Client: The target is a DUF5611 domain-containing protein: MQEYPVKRTHIKVLPENITAKITEHFGAAPVEKDGWFTISYGALESMQVKLGDAKKSIIIATVSKQGIEDEQVILDTNKRFRRYLDDVTGYSTKERVKKAKSVE

The starting nanobody is: EVQLVESGGRLVRTGGSLRLSCAASGFTINDYGMGWFRQAPGKEREVVAAIIVQLGITTHASFVKGRFTISRDNAKNTVYLQMNSLKPEDTAVYYCAANQTGRLYREEYYDYWGQGTQVTVSS

The predicted pose of the binder on its target:
């Protein structure tokens, strides 16, 4: 389970985008339960996403499928996840790595 | 300086269990694909298991299916290989490796390598 900060410019739209971008990037309609939005896609048996307590972040929990032999399934899943995360948070993967180092 | 340090390799009996560790420094494993490889004497190095650390997506070679499990601990910046039901043919030097591409199955995809840890499985 990991928490991802959301850029100030993306906080206002976060309650809508947390699910709208799931549909856009994964092509799947999430199922909501107790504030968690859940899909299954590619190499992920589940990806569950919820708003962080302060609504300035998202929390994501994943469960991997077993026995995936096709590397393209894994690569596609990872690519879509990173695009979803970039789009929702307003940070690129590169920016997230740099931001974490700057805090330390 | 990027460094990968394997540990935990030793002599065990057939049917035994062993847990290997790979402590990483100089980078954060969450941003990497990580893999365990092995090389037996006179054989080519082959992938055993690999993980996309951020997502927890894992793959295991068919020859270890159900016996070995790759895992990670982000807080310790460490990946593990839990090895159960060990067989003499599992005897090899085991290597930890890392790459940023997310490609997992071939050694040429990996940029960083540990020194290896010897696992010996006796009859």
């Amino acid at each position: 389970m990991q928490e991802y900060p959301v850029k100030r410019t993306h906080i206002k739209v976060l309650p809508e985008n947390i699910t709208a971008k799931i549909t856009e990037h994964f092509g799947a309609a999430p199922v909501e339960k107790d504030g968690w939005f859940t899909i299954s896609y590619g190499a992920l048996e589940s990806m569950q996403v919820k708003l962080g307590d302060a609504k300035k972040s998202i929390i994501i929990a994943t469960v991997s499928k077993q026995g995936i032999e096709d590397e393209q399934v894994i690569l596609d899943t990872n690519k879509r996840f990173r695009r979803y995360l970039d789009d929702v948070t307003g940070y690129s993967t590169k920016e997230r790595v740099k931001k974490a180092k700057s805090v330390e | 300086e990027v460094q990968l340090v394997e540990s935990g390799g030793r002599l065990v009996r057939t049917g035994g269990s062993l847990r290997l560790s790979c402590a990483a420094s100089g980078f954060t494993i969450n941003d990497y694909g990580m893999g365990w490889f092995r090389q037996a004497p006179g054989k080519e190095r082959e992938v055993v298991a690999a993980i996309i650390v951020q997502l927890g997506i894992t793959t295991h070679a068919s020859f270890v299916k159900g016996r070995f499990t790759i895992s990670r601990d982000n807080a310790k910046n460490t990946v593990y290989l839990q090895m159960n039901s060990l067989k003499p043919e599992d005897t090899a030097v085991y290597y930890c490796a890392a790459n940023q591409t997310g490609r997992l199955y071939r050694e040429e995809y990996y940029d960083y390598w540990g020194q290896g840890t010897q696992v010996t499985v006796s009859s």

Consultant: All structures and binding effects here are model predictions, and experiments might show otherwise.

Client: What do the binder replacements L55F and Y105K do?

Consultant: This candidate is predicted to bind more weakly. Lys105 loses tyrosine's hydrogen bond to the target's Glu69 backbone and most of its contact with Glu71. Phe55 still meets target Asn78 and Phe81, but its backbone bond moves from Thr62 to Ser64, and the binder shifts. Either replacement could be responsible.

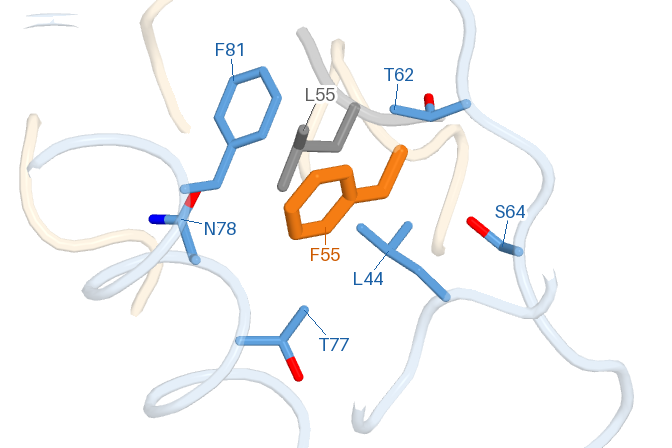
L55F, with the old side chain gray, the new one orange, and target residues including Thr62, Ser64 and Phe81 blue. Throughout, dashed lines are the polar contacts of just the one model drawn; only those that persist from model to model count as bonds in the text.

Client: What about G56Y?

Consultant: Predicted binding is about the same, so the start remains the baseline. Gly56 only grazes target Ser64, whereas Tyr56 makes a backbone hydrogen bond to Gln66. Lost bonds to target Gln2 and Thr62 may offset the gains.

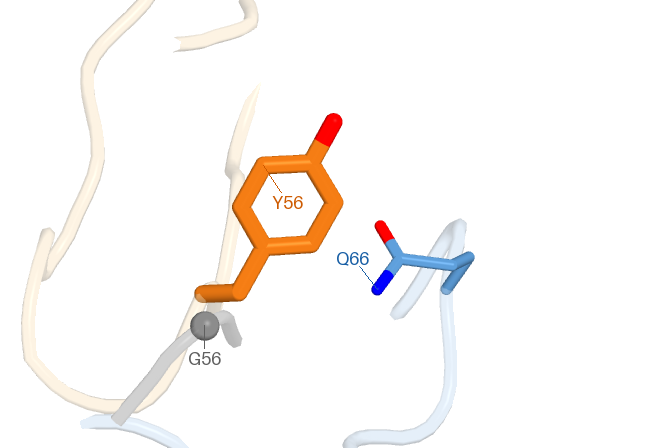
G56Y beside target Gln66.

Client: And G56Y with T58P?

Consultant: The pair is predicted to bind more tightly and becomes the baseline. Tyr56 now makes a backbone hydrogen bond to target Ser64, which Pro58, like threonine, hardly reaches. Since G56Y alone is neutral, proline seems to matter, perhaps by stiffening the CDR2 backbone.

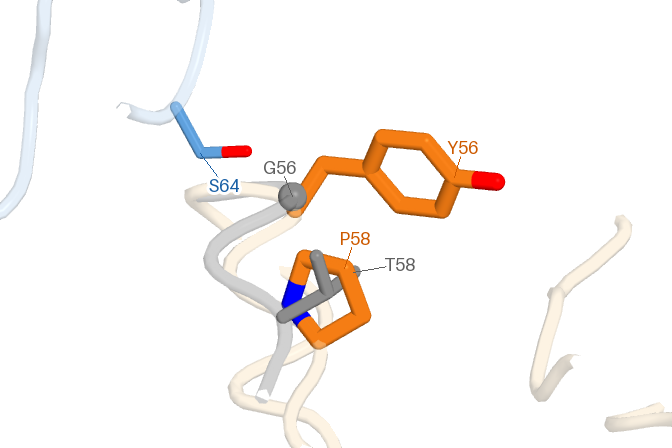
G56Y and T58P beside target Ser64.

Client: How do I52V and Y56A fare?

Consultant: They are predicted to bind far more weakly. The shorter Val52 rests against target Asn78 instead of Ile74. Ala56 keeps the bond to target Ser64, but binder Gln54 loses its bond to target Gln2. Smaller side chains may support the loop less well.

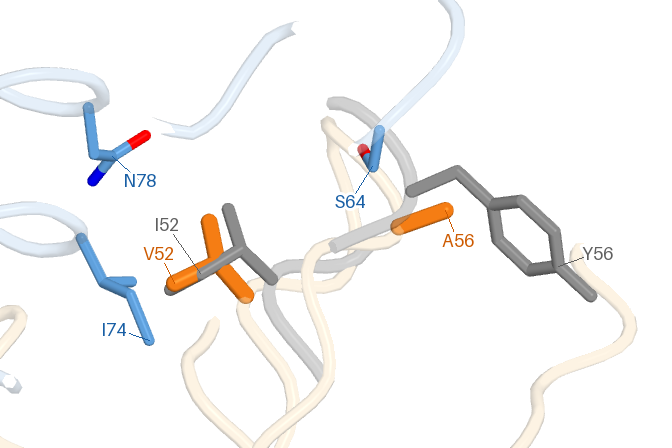
I52V and Y56A with target Ser64, Ile74 and Asn78.

Client: Q54W with Y109S?

Consultant: This one is expected to bind far more weakly, and it cannot be placed reliably. Binder Gln54 hydrogen-bonds to target Gln2 and Tyr4 and lies against Phe81, while binder Tyr109 only brushes Glu71. Tryptophan may be too bulky for glutamine's site, though its effect is not isolated.

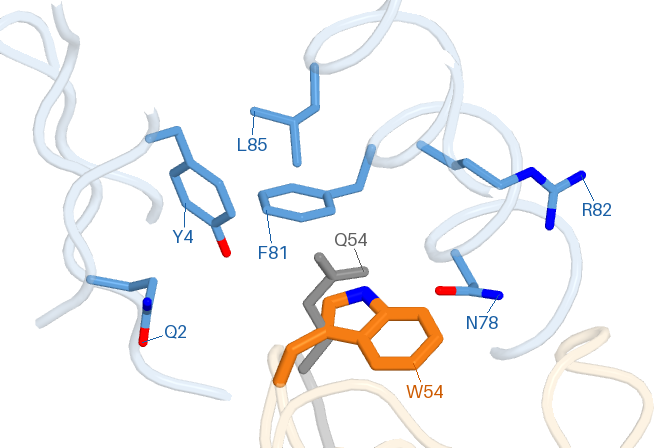
Q54W among target residues including Gln2, Tyr4 and Phe81.

Client: Y32N with G102S?

Consultant: Predicted binding is far weaker, with no dependable arrangement. In the baseline, Tyr32 skims target Val97, and Gly102 skims target Leu75 and Asn78. Such faint contacts don't explain the loss.

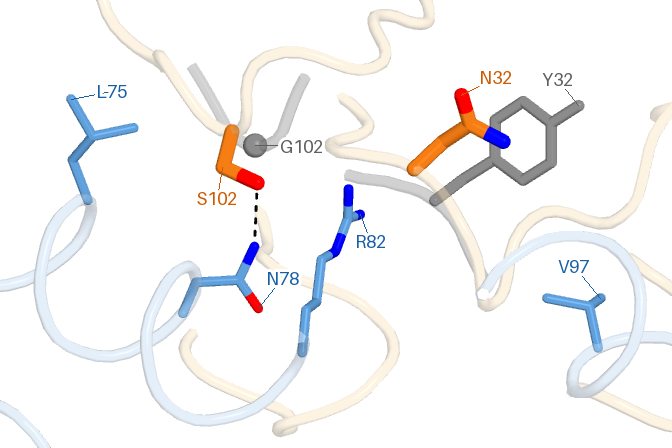
G102S and Y32N with target Leu75, Asn78, Arg82 and Val97.

Client: What happens with Y32F and L55Q?

Consultant: The candidate is predicted to bind far more weakly, and its position is uncertain. Binder Leu55 nestles among target Leu44, Thr77, Asn78 and Phe81, a partly oily patch that probably suits polar glutamine poorly. Losing the binder's Tyr32 hydroxyl could also contribute.

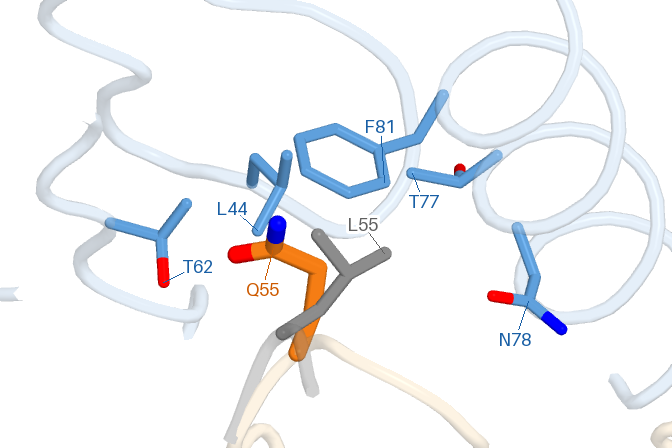
L55Q laid onto the baseline's pose, with target Leu44, Thr62, Thr77, Asn78 and Phe81.

Client: And Q100G alone?

Consultant: Modelled binding is far weaker. Binder Gln100 makes a backbone hydrogen bond to target Arg82, which glycine scarcely contacts. Glycine's flexibility may let CDR3 stray from the bonding geometry.

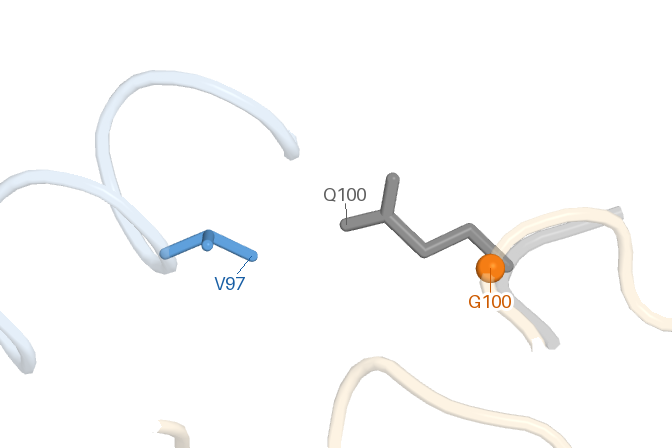
Q100G near target Val97.

Client: Q100Y with L104N?

Consultant: These are predicted to bind far more weakly, without a trustworthy placement. Besides Gln100's bond to target Arg82, the baseline has Leu104 making a backbone bond to target Glu71 and covering Ile74. Asparagine may be too polar there, or tyrosine too large at 100.

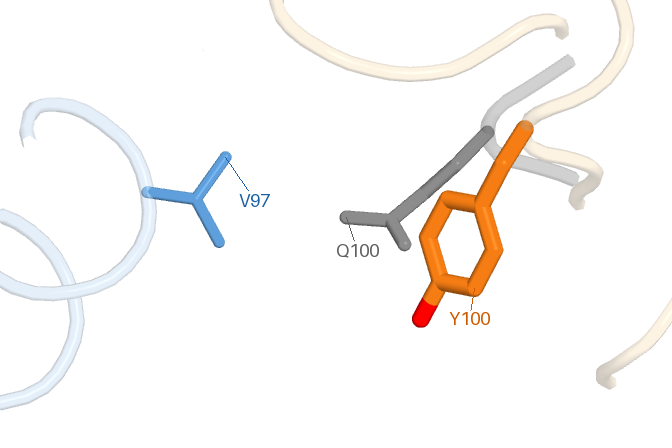
Q100Y laid onto the baseline's pose, near target Val97.

Client: N30P with L104I?

Consultant: Far weaker binding is predicted, and no clear complex emerges. Proline lacks the amide side chain of binder Asn30, which hydrogen-bonds to target Gln2. Isoleucine branches nearer the backbone than leucine and might fit target Ile74 less well.

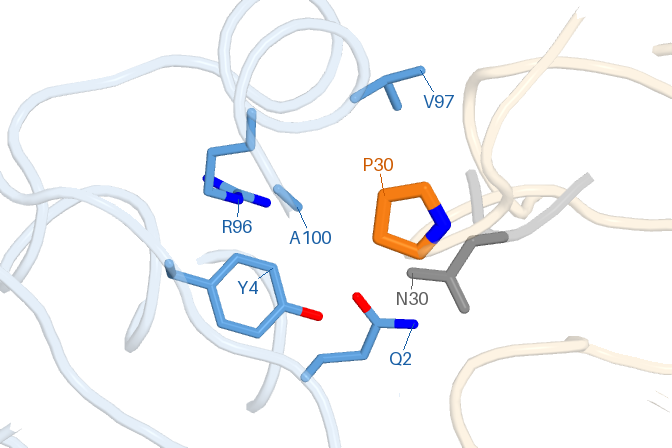
N30P with target residues including Gln2, Tyr4 and Val97.

Client: N30D with I52L?

Consultant: This pair is also predicted to bind far more weakly, leaving its contacts uncertain. Aspartate puts a charge where Asn30 meets target Gln2, and leucine reshapes the side chain facing target Ile74. Both look conservative, yet at least one seems poorly tolerated.

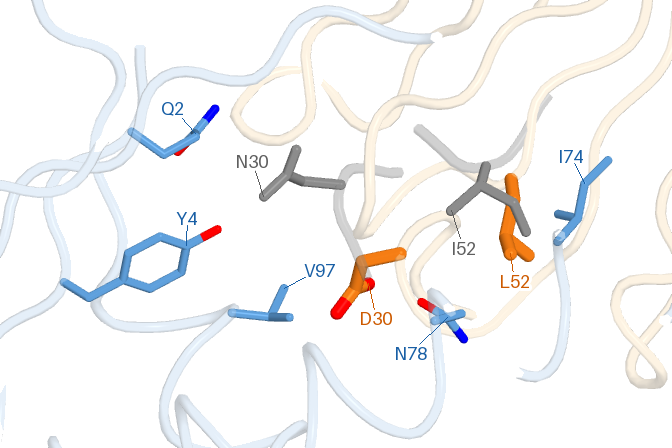
N30D and I52L with target residues including Gln2, Ile74 and Asn78.

Client: What about N30E by itself?

Consultant: It is predicted to bind far more weakly. Glu30 keeps a hydrogen bond to target Gln2, but binder Gln54 loses its own, and binder Ile57 leaves target Leu44. The extra length or charge may disturb how CDR2 sits.

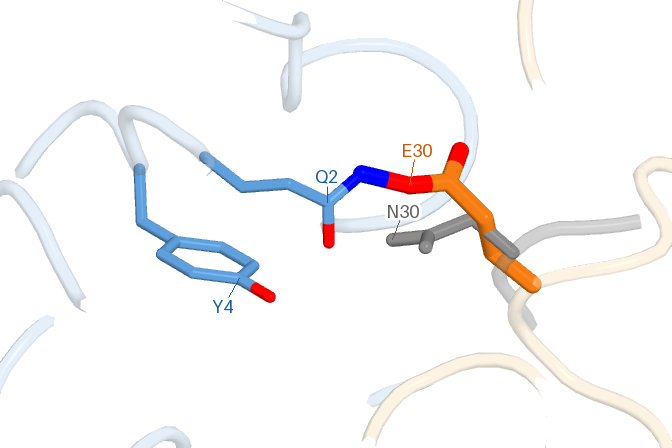
N30E beside target Gln2 and Tyr4.

Client: G26Q with L55F?

Consultant: Expected binding is far weaker, with no reliable pose. Binder Gly26 only grazes target Lys101, whereas Leu55 sits against the target's Leu44 and Phe81 patch. Both Phe55 candidates lose, suggesting crowding, but each carries another replacement.

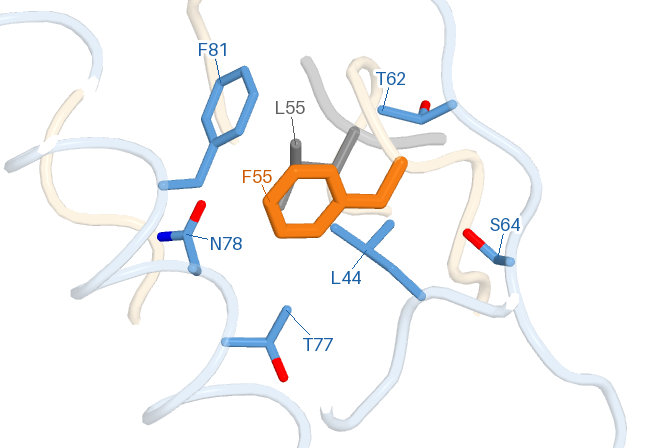
L55F among target residues including Leu44, Asn78 and Phe81.

Client: And I57S?

Consultant: This candidate is predicted to bind far more weakly and cannot be positioned with confidence. Binder Ile57 lies against target Ala43, Leu44 and Ile74. Small, polar serine probably cannot cover that hydrophobic surface.

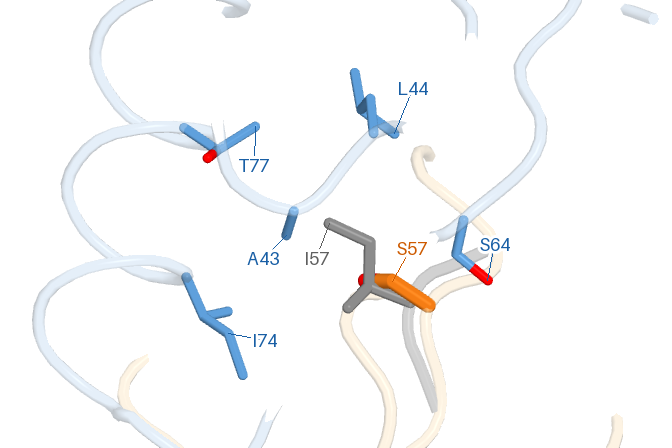
I57S laid onto the baseline's pose, with target residues including Ala43, Leu44 and Ile74.

Client: D31N with T101N?

Consultant: Together they are predicted to bind more tightly, and both join the baseline. Asn31 keeps aspartate's backbone bond to target Arg82 and its contact with Val97. Binder position 101 has no lasting contact before or after, but binder Arg103 gains a salt bridge to target Glu71. That may explain the gain, though neither replacement can take sole credit.

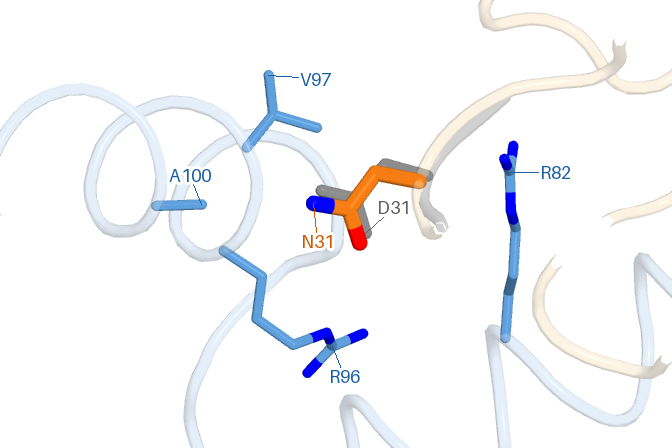
D31N with target Arg82, Arg96, Val97 and Ala100.

Client: And G33A?

Consultant: It is predicted to bind more tightly and is kept. Neither glycine nor alanine steadily touches the target, so contacts don't explain this. The added methyl might steady CDR1.

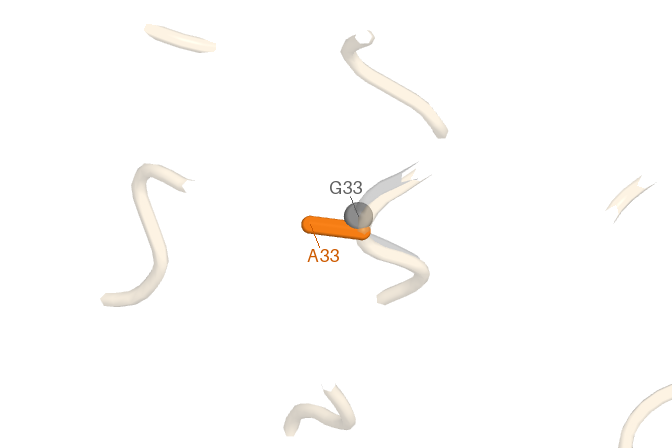
G33A, with no target residue close enough to draw.

Client: Which design comes out best overall?

Consultant: The one carrying D31N, G33A, G56Y, T58P and T101N, which is predicted to bind far more tightly than the start, with a confidently modelled interface: EVQLVESGGRLVRTGGSLRLSCAASGFTINNYAMGWFRQAPGKEREVVAAIIVQLYIPTHASFVKGRFTISRDNAKNTVYLQMNSLKPEDTAVYYCAANQNGRLYREEYYDYWGQGTQVTVSS

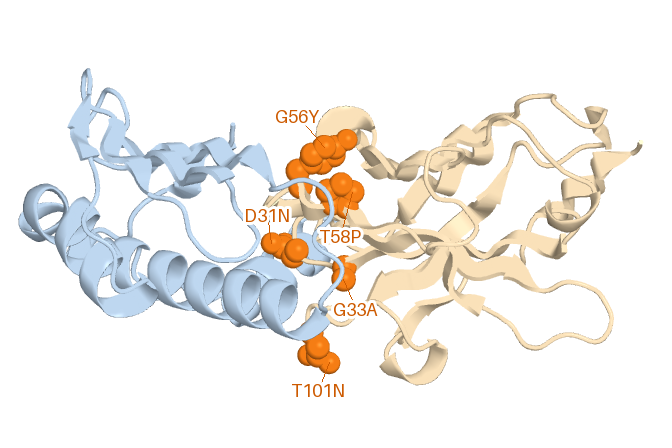
The final complex, with the target pale blue, the binder pale orange and the changed side chains as orange spheres.

Client: So what does this target want from a binder?

Consultant: The predictions favor aliphatic side chains at binder Ile52, Leu55 and Ile57, covering the target surface around Leu44, Ile74 and Phe81. They favor neutral amides at binder Asn30 and Gln54, facing target Gln2 and Tyr4, and at Asn31 and Gln100, which make backbone bonds to target Arg82. Around target Glu71, the binder offers positive Arg103, hydrophobic Leu104 and aromatic Tyr105. Binder Ala33, and Pro58 alongside Tyr56, may help by holding the loops in shape.

The clearest things to avoid are serine at 57, glycine at 100 and glutamate at 30. Large aromatics at 54 or 55 and polar replacements at 55 or 104 also look unfavorable, though that evidence comes only from paired replacements.